# Fitting a minibinder to the formaldehyde-activating enzyme GFA

A methionine on a surface loop marks the site studied here on GFA, a bacterial glutathione-dependent formaldehyde-activating enzyme. The binder is a helical miniprotein of 67 residues that faces this target with its second and third helices.

Target sequence: MRYVGSCLCGKVTFEVVGDFEHFYLCHCEHCRKDTGSAHAANLFSSSASLNWLSGESLVKVFDYKSSGHIKSFCTDCGSALPNIQMEGKLIVVPAGCLDVDVPLRPQGHIFCANRANWDDSLESVPGFDQLPE

Starting binder: QSLEELMDEFEDIIENGDFSEHEIFFARFIFFIFILEYIHHHGHGEDEERVKEIARALIRRLRRKQQ

Folding the sequences together gives this model.
Amino acid sequence: MRYVGSCLCGKVTFEVVGDFEHFYLCHCEHCRKDTGSAHAANLFSSSASLNWLSGESLVKVFDYKSSGHIKSFCTDCGSALPNIQMEGKLIVVPAGCLDVDVPLRPQGHIFCANRANWDDSLESVPGFDQLPE
Amino acid sequence: QSLEELMDEFEDIIENGDFSEHEIFFARFIFFIFILEYIHHHGHGEDEERVKEIARALIRRLRRKQQ
């Protein structure tokens, strides 16, 4: 399988060639701060390869060593990008940076004990197809 | 070095190290994911060696932090 993706501004483009083995939604405090949202949505592969197609020089890796948290992002637009961990043996891909559909569904929510108070029961919050009336 | 020996080494490092709750959870999560993948695929030789490589990389990362 080949999955193409990009940063928000489009200057960084990449491909992931292979298969994702896991998909988890992480609600821990670091993931919430990283994303500015309820959770990170991460795809994992130990067998795929990550290739930067353009803009690799704009990719910055922040390694928050006191926590073990790693974030890759575009320095021009700030949006999240894939990162490589475990000495190149693990690829972690924020699902939102992919430009194509993924056949994997999230396997679960993790670190739910650390959910933001407003993340509780989100499915009960009204949905609108567009802006609310 | 067997997968079981790597698992024992990993647990020893986690129990005796000075790691944050997030670091411990992430480390256990990564180890758990790849162990389950290995067991699910019945321990194929190529998959076993890939899982061991990830375990060794994780162990080295944890040990490096303790220095």

Every complex described here is a computed model, and every outcome is a prediction drawn from such models, with nothing measured. Each variant is made from the best design so far, called the incumbent, and compared with it. Residues belong to the binder unless identified as the target's.

## 1. H22R+R50E+R60Y

Q: What does H22R+R50E+R60Y do to the starting design?

A: It is predicted to impair binding. Originally, H22 in helix 2 hydrogen-bonds to target H30, while in helix 3, R50 touches target S46 and R60 forms a salt bridge with target E87. The variant cannot be placed reliably on the target. Losing those polar pairings may be responsible, but no single mutation can be blamed.

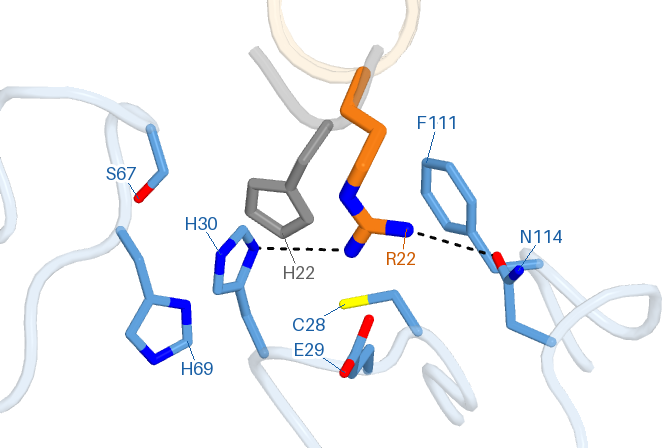
H22R is shown near target C28, H30 and F111, with the old side chain gray, the new one orange and target residues blue. Only one of the repeated predictions is pictured each time, with dashes for its possible hydrogen bonds; the text counts only contacts that most of the models share.

## 2. I30L

Q: How does I30L, in helix 2, fare?

A: The predicted effect is negative. I30 rests against target F44 and L90, and with leucine no trustworthy complex emerges. The two side chains are similarly hydrophobic, so the position of the branch may matter.

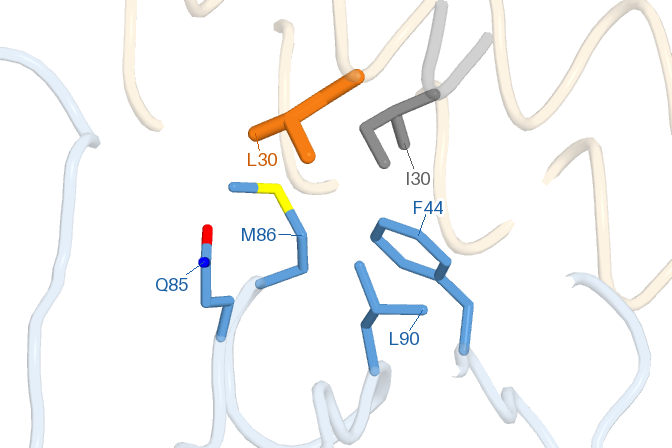
I30L appears beside target F44, M86 and L90.

## 3. R61W

Q: What follows from R61W, late in helix 3?

A: This mutation is expected to enhance affinity, and it joins the incumbent. Arginine hydrogen-bonds to the backbone of target G68, whereas tryptophan lies against target G68 and M86. Binder F26 also gains contact with that methionine. The broad indole ring probably helps bury its nonpolar side chain.

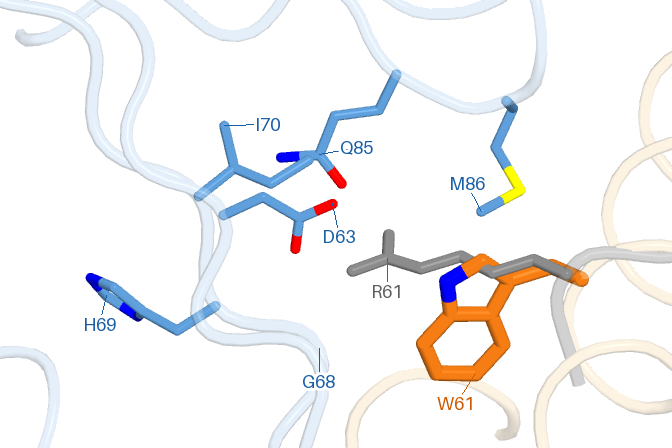
R61W is drawn with target G68, Q85 and M86.

## 4. E23Q+R50Y+I54D

Q: How does the design respond to E23Q+R50Y+I54D?

A: The combination is predicted to be strongly deleterious. In the incumbent, E23 in helix 2 meets target S67, R50 meets target S46, and I54 in helix 3 grazes target S46 and K89. The variant has no dependable binding geometry. Aspartate may unsettle helix 3, though its effect is not isolated.

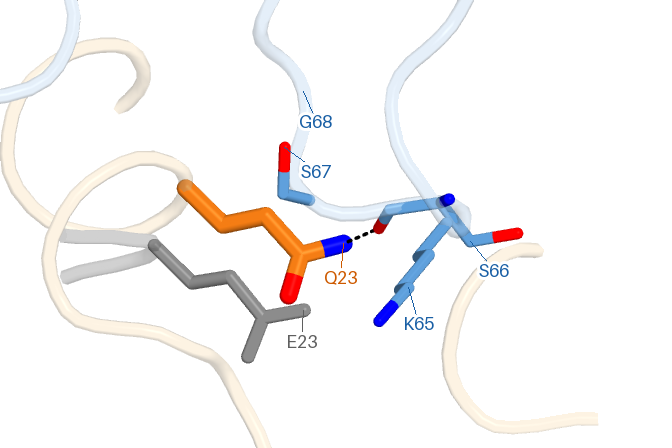
E23Q is shown by target K65, S66, S67 and G68.

## 5. L58F

Q: What happens with L58F, in helix 3?

A: It is expected to reduce affinity sharply. L58 sits against target M86, and with phenylalanine the binder's placement becomes uncertain. A rigid ring may be too bulky for the space beside the methionine.

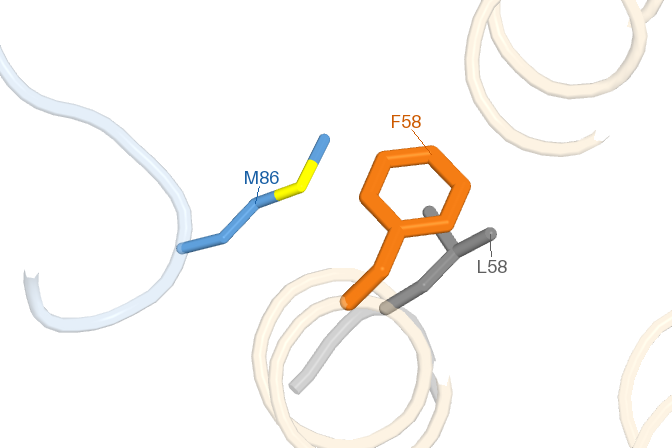
L58F appears with target M86.

## 6. F34Y

Q: What does an added hydroxyl do in F34Y?

A: It is predicted to improve binding, and this variant becomes the incumbent. The ring, in helix 2, stays against target H22, F44, S46 and L90. Tyrosine adds hydrogen bonds to target E21 and the backbone of target S45 and S46, which suggests a nonpolar patch with polar partners at its edge.

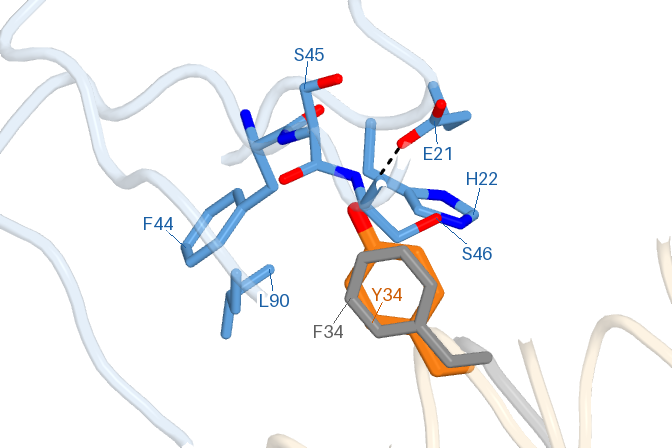
F34Y is shown among target E21, H22, F44, S45, S46 and L90.

## 7. I30S+E37L+I54V

Q: What is the effect of I30S+E37L+I54V?

A: The predicted effect is strongly negative. Beforehand, E37 in helix 2 hydrogen-bonds to target H22 and Y24, I30 brushes target L90, and I54 touches target S46. Afterward, no convincing arrangement is found. Leucine cannot make glutamate's side-chain hydrogen bonds, but the two smaller residues could also contribute.

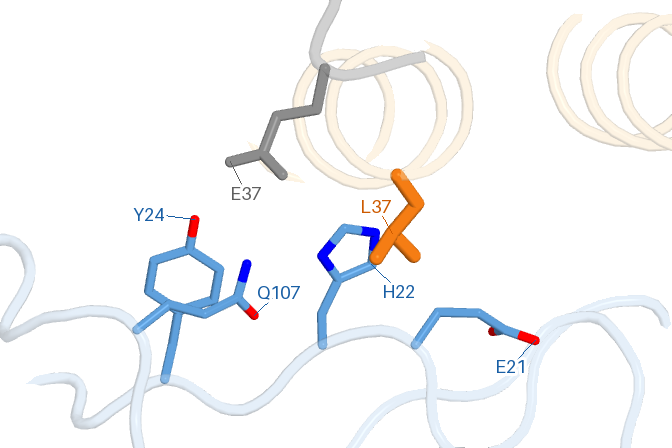
E37L is drawn near target H22 and Y24, with the variant laid onto the earlier design's pose.

## 8. I24E

Q: How does a new charge in helix 2, I24E, affect the design?

A: It is predicted to be neutral and is not retained. Neither side chain keeps contact with the target. Small shifts elsewhere may offset one another: S20 gains a hydrogen bond to the backbone of target S66, for example, while binder H22 loses its bond to target H30.

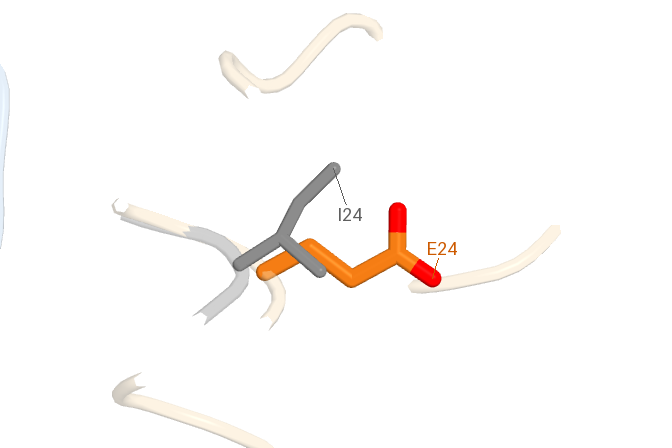
I24E is shown with no target residue close enough to draw.

## 9. F26Y

Q: What comes of F26Y, in helix 2?

A: Predicted to be beneficial, it is carried forward. Tyrosine preserves the ring's contacts with target G68, Q85 and M86 and adds a hydrogen bond to that glutamine. The gain plausibly comes from pairing with a polar group at no cost in packing.

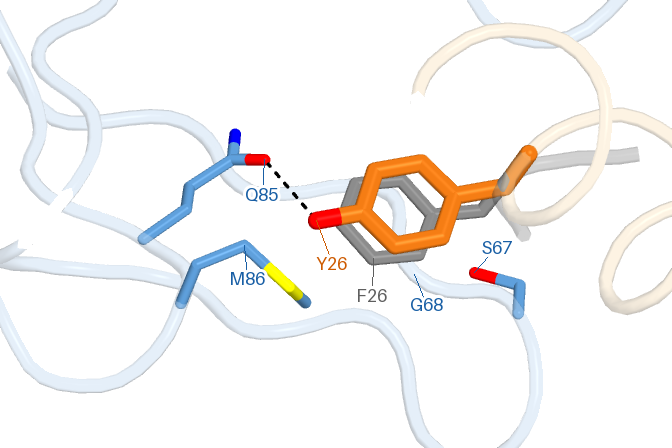
F26Y appears beside target G68, Q85 and M86.

## 10. A57Y

Q: How does A57Y, in helix 3, compare with the incumbent?

A: It is predicted to impair binding severely. Alanine nestles against target M86, E87 and K89, while the tyrosine variant yields no reliable complex. The helix probably approaches this loop too closely to admit a large ring.

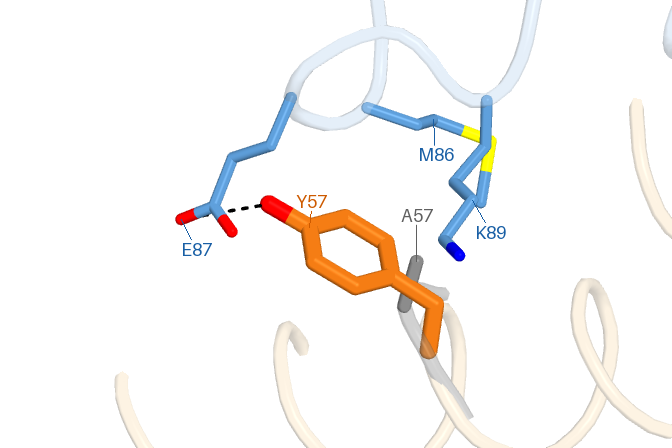
A57Y is drawn with target M86, E87 and K89.

## 11. Y26R

Q: What does Y26R change?

A: The mutation is expected to reduce affinity. Arginine touches target G68 and hydrogen-bonds to its backbone, but gives up tyrosine's contacts with target Q85 and M86. New contacts from I30 and R60 apparently fail to compensate for the missing ring and hydroxyl.

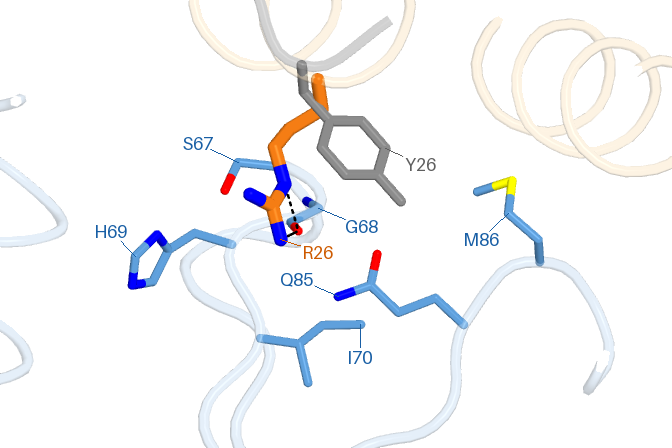
Y26R is shown near target G68, Q85 and M86.

## 12. F29L

Q: What is the result of F29L, midway along helix 2?

A: It is predicted to be highly deleterious. Phenylalanine spans target Y24, F44 and I110, whereas leucine only just reaches the last of these. Binder Y26 also loses contact with target G68. This hydrophobic patch seems to need the reach and flat face of an aromatic ring.

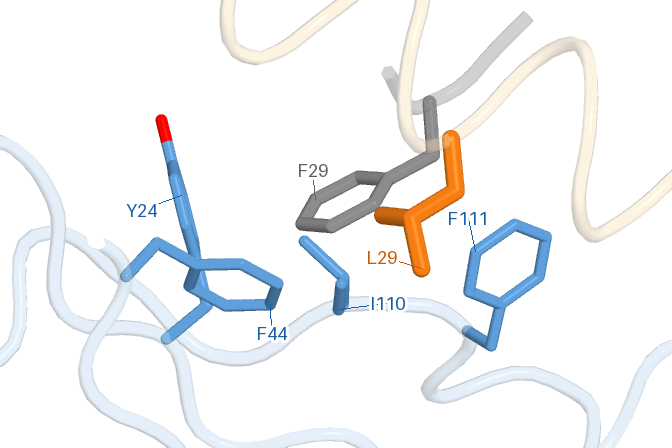
F29L appears among target Y24, F44, I110 and F111.

## 13. E23Q+F25A+K65L

Q: How does E23Q+F25A+K65L fare?

A: The predicted effect is positive, and all three mutations enter the incumbent. Q23 keeps glutamate's contact with target S67 and forms a hydrogen bond to the backbone of target S66. A25 in helix 2 still touches target F111, and L65 in helix 3 still touches target S66. R60 also gains contact with target E87. The new hydrogen bond may help, but the credit belongs to the set.

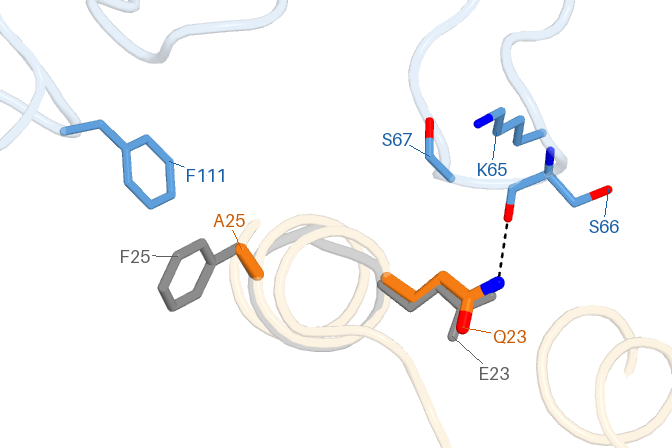
E23Q and F25A are shown with target S66, S67 and F111.

## 14. I35V

Q: What happens when I35V shortens a side chain in helix 2?

A: Affinity is expected to stay about the same, and I35 remains. Neither residue has a lasting contact with the target, which probably explains the indifference.

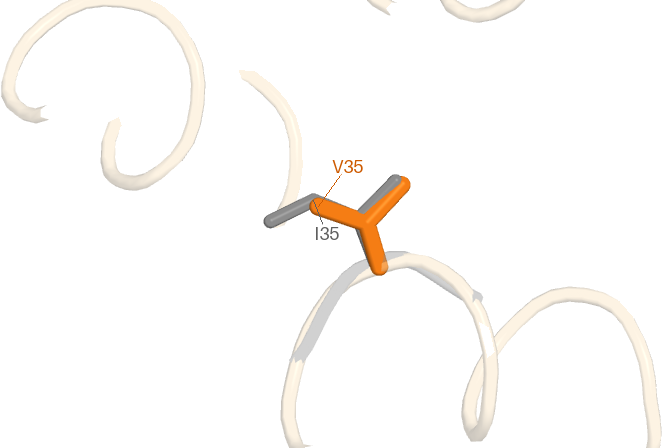
I35V is drawn without target residues, as none is close enough.

## 15. L58F

Q: What does L58F do in the present incumbent?

A: It is again predicted to impair binding greatly. This time phenylalanine is modeled against target M86, as leucine is. However, Y26 loses contact with target G68 and M86, and Y34 loses its hydrogen bond to the backbone of target S46. The extra bulk may push helix 2 out of position.

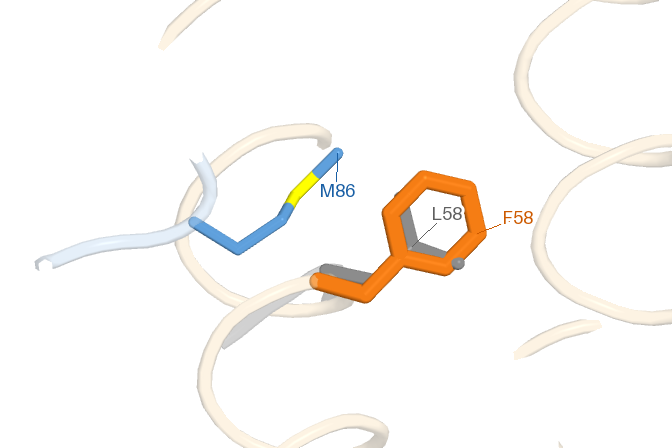
L58F is shown next to target M86.

## 16. S20T

Q: What is the effect of S20T, in the loop before helix 2?

A: The predicted effect is neutral, so the incumbent stands. Serine and threonine are both small and polar, and neither engages the target steadily here.

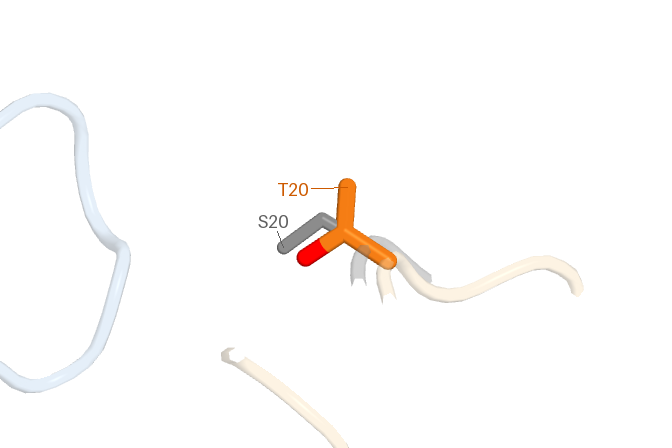
S20T appears with no target residue near enough to include.

## 17. I54L

Q: How does the design respond to I54L?

A: Binding is predicted to be essentially unchanged, and I54 stays. Isoleucine skims target S46, M86 and K89, while leucine makes fuller contact with the latter two. S20 and Q23 gain hydrogen bonds to the target backbone, but Y26 slips away from target G68 and M86, and I33 from target F44. These changes may cancel.

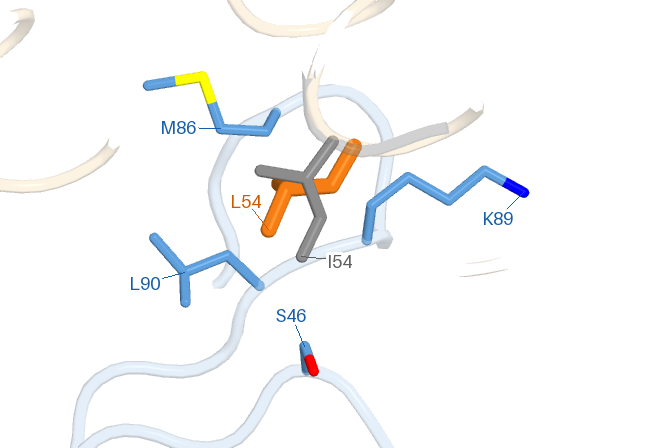
I54L is drawn with target S46, M86, K89 and L90.

## 18. Y26L+I30L+L65V

Q: What follows from Y26L+I30L+L65V?

A: The set is expected to reduce affinity. L26 retains contact with target G68 but loses target Q85 and M86. L30 meets target M86 and L90, where isoleucine only brushes the latter, and V65 has a fainter contact with target S66 than leucine does. Losing tyrosine is a plausible cause, given Y26R, although I30L alone is also predicted to be deleterious in the starting design.

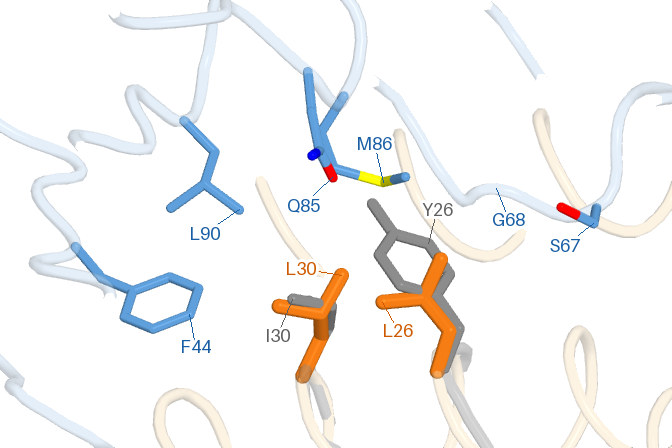
Y26L and I30L are shown near target G68, Q85, M86 and L90.

## The resulting design

The best design is variant 13, which carries E23Q+F25A+F26Y+F34Y+R61W+K65L. Its interface is modeled with confidence, and it is predicted to bind far better than the starting design.

Final binder: QSLEELMDEFEDIIENGDFSEHQIAYARFIFFIYILEYIHHHGHGEDEERVKEIARALIRWLRRLQQ

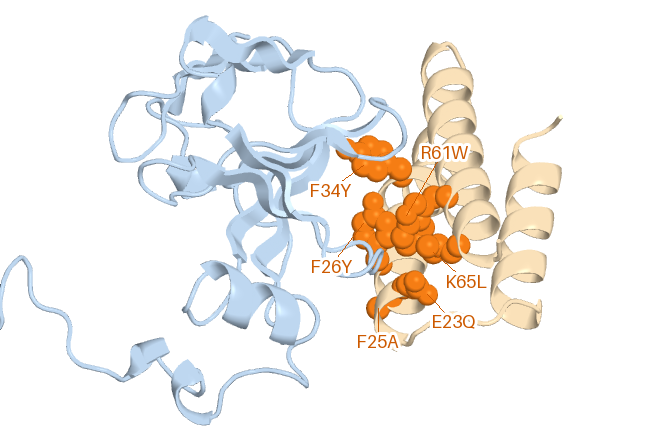
The whole final complex has the target in pale blue and the binder in pale orange, with side chains that differ from the start as orange spheres.

## What this target wants

The predictions favor an interface built on aromatic residues. F29 covers the hydrophobic patch of target Y24, F44 and I110, with I33 alongside. Tyrosines at 26 and 34 combine ring packing with hydrogen bonds, the first to target Q85 and the second to target E21 and nearby backbone. Around target M86, the favored arrangement is a large tryptophan at 61, a medium leucine at 58 and a small alanine at 57.

Polar contacts border this core. Binder H22 pairs with target H30, Q23 with the backbone of target S66, R50 with target S46, E53 with target K89, and R60 and R64 with target E87. None of these is tested alone, so their individual worth is uncertain.

The predictions argue against bulky rings at 57 or 58, removing the ring at 26 or 29, and leucine at 30. The mutations tried away from the interface, at 20, 24 and 35, offer no expected gain.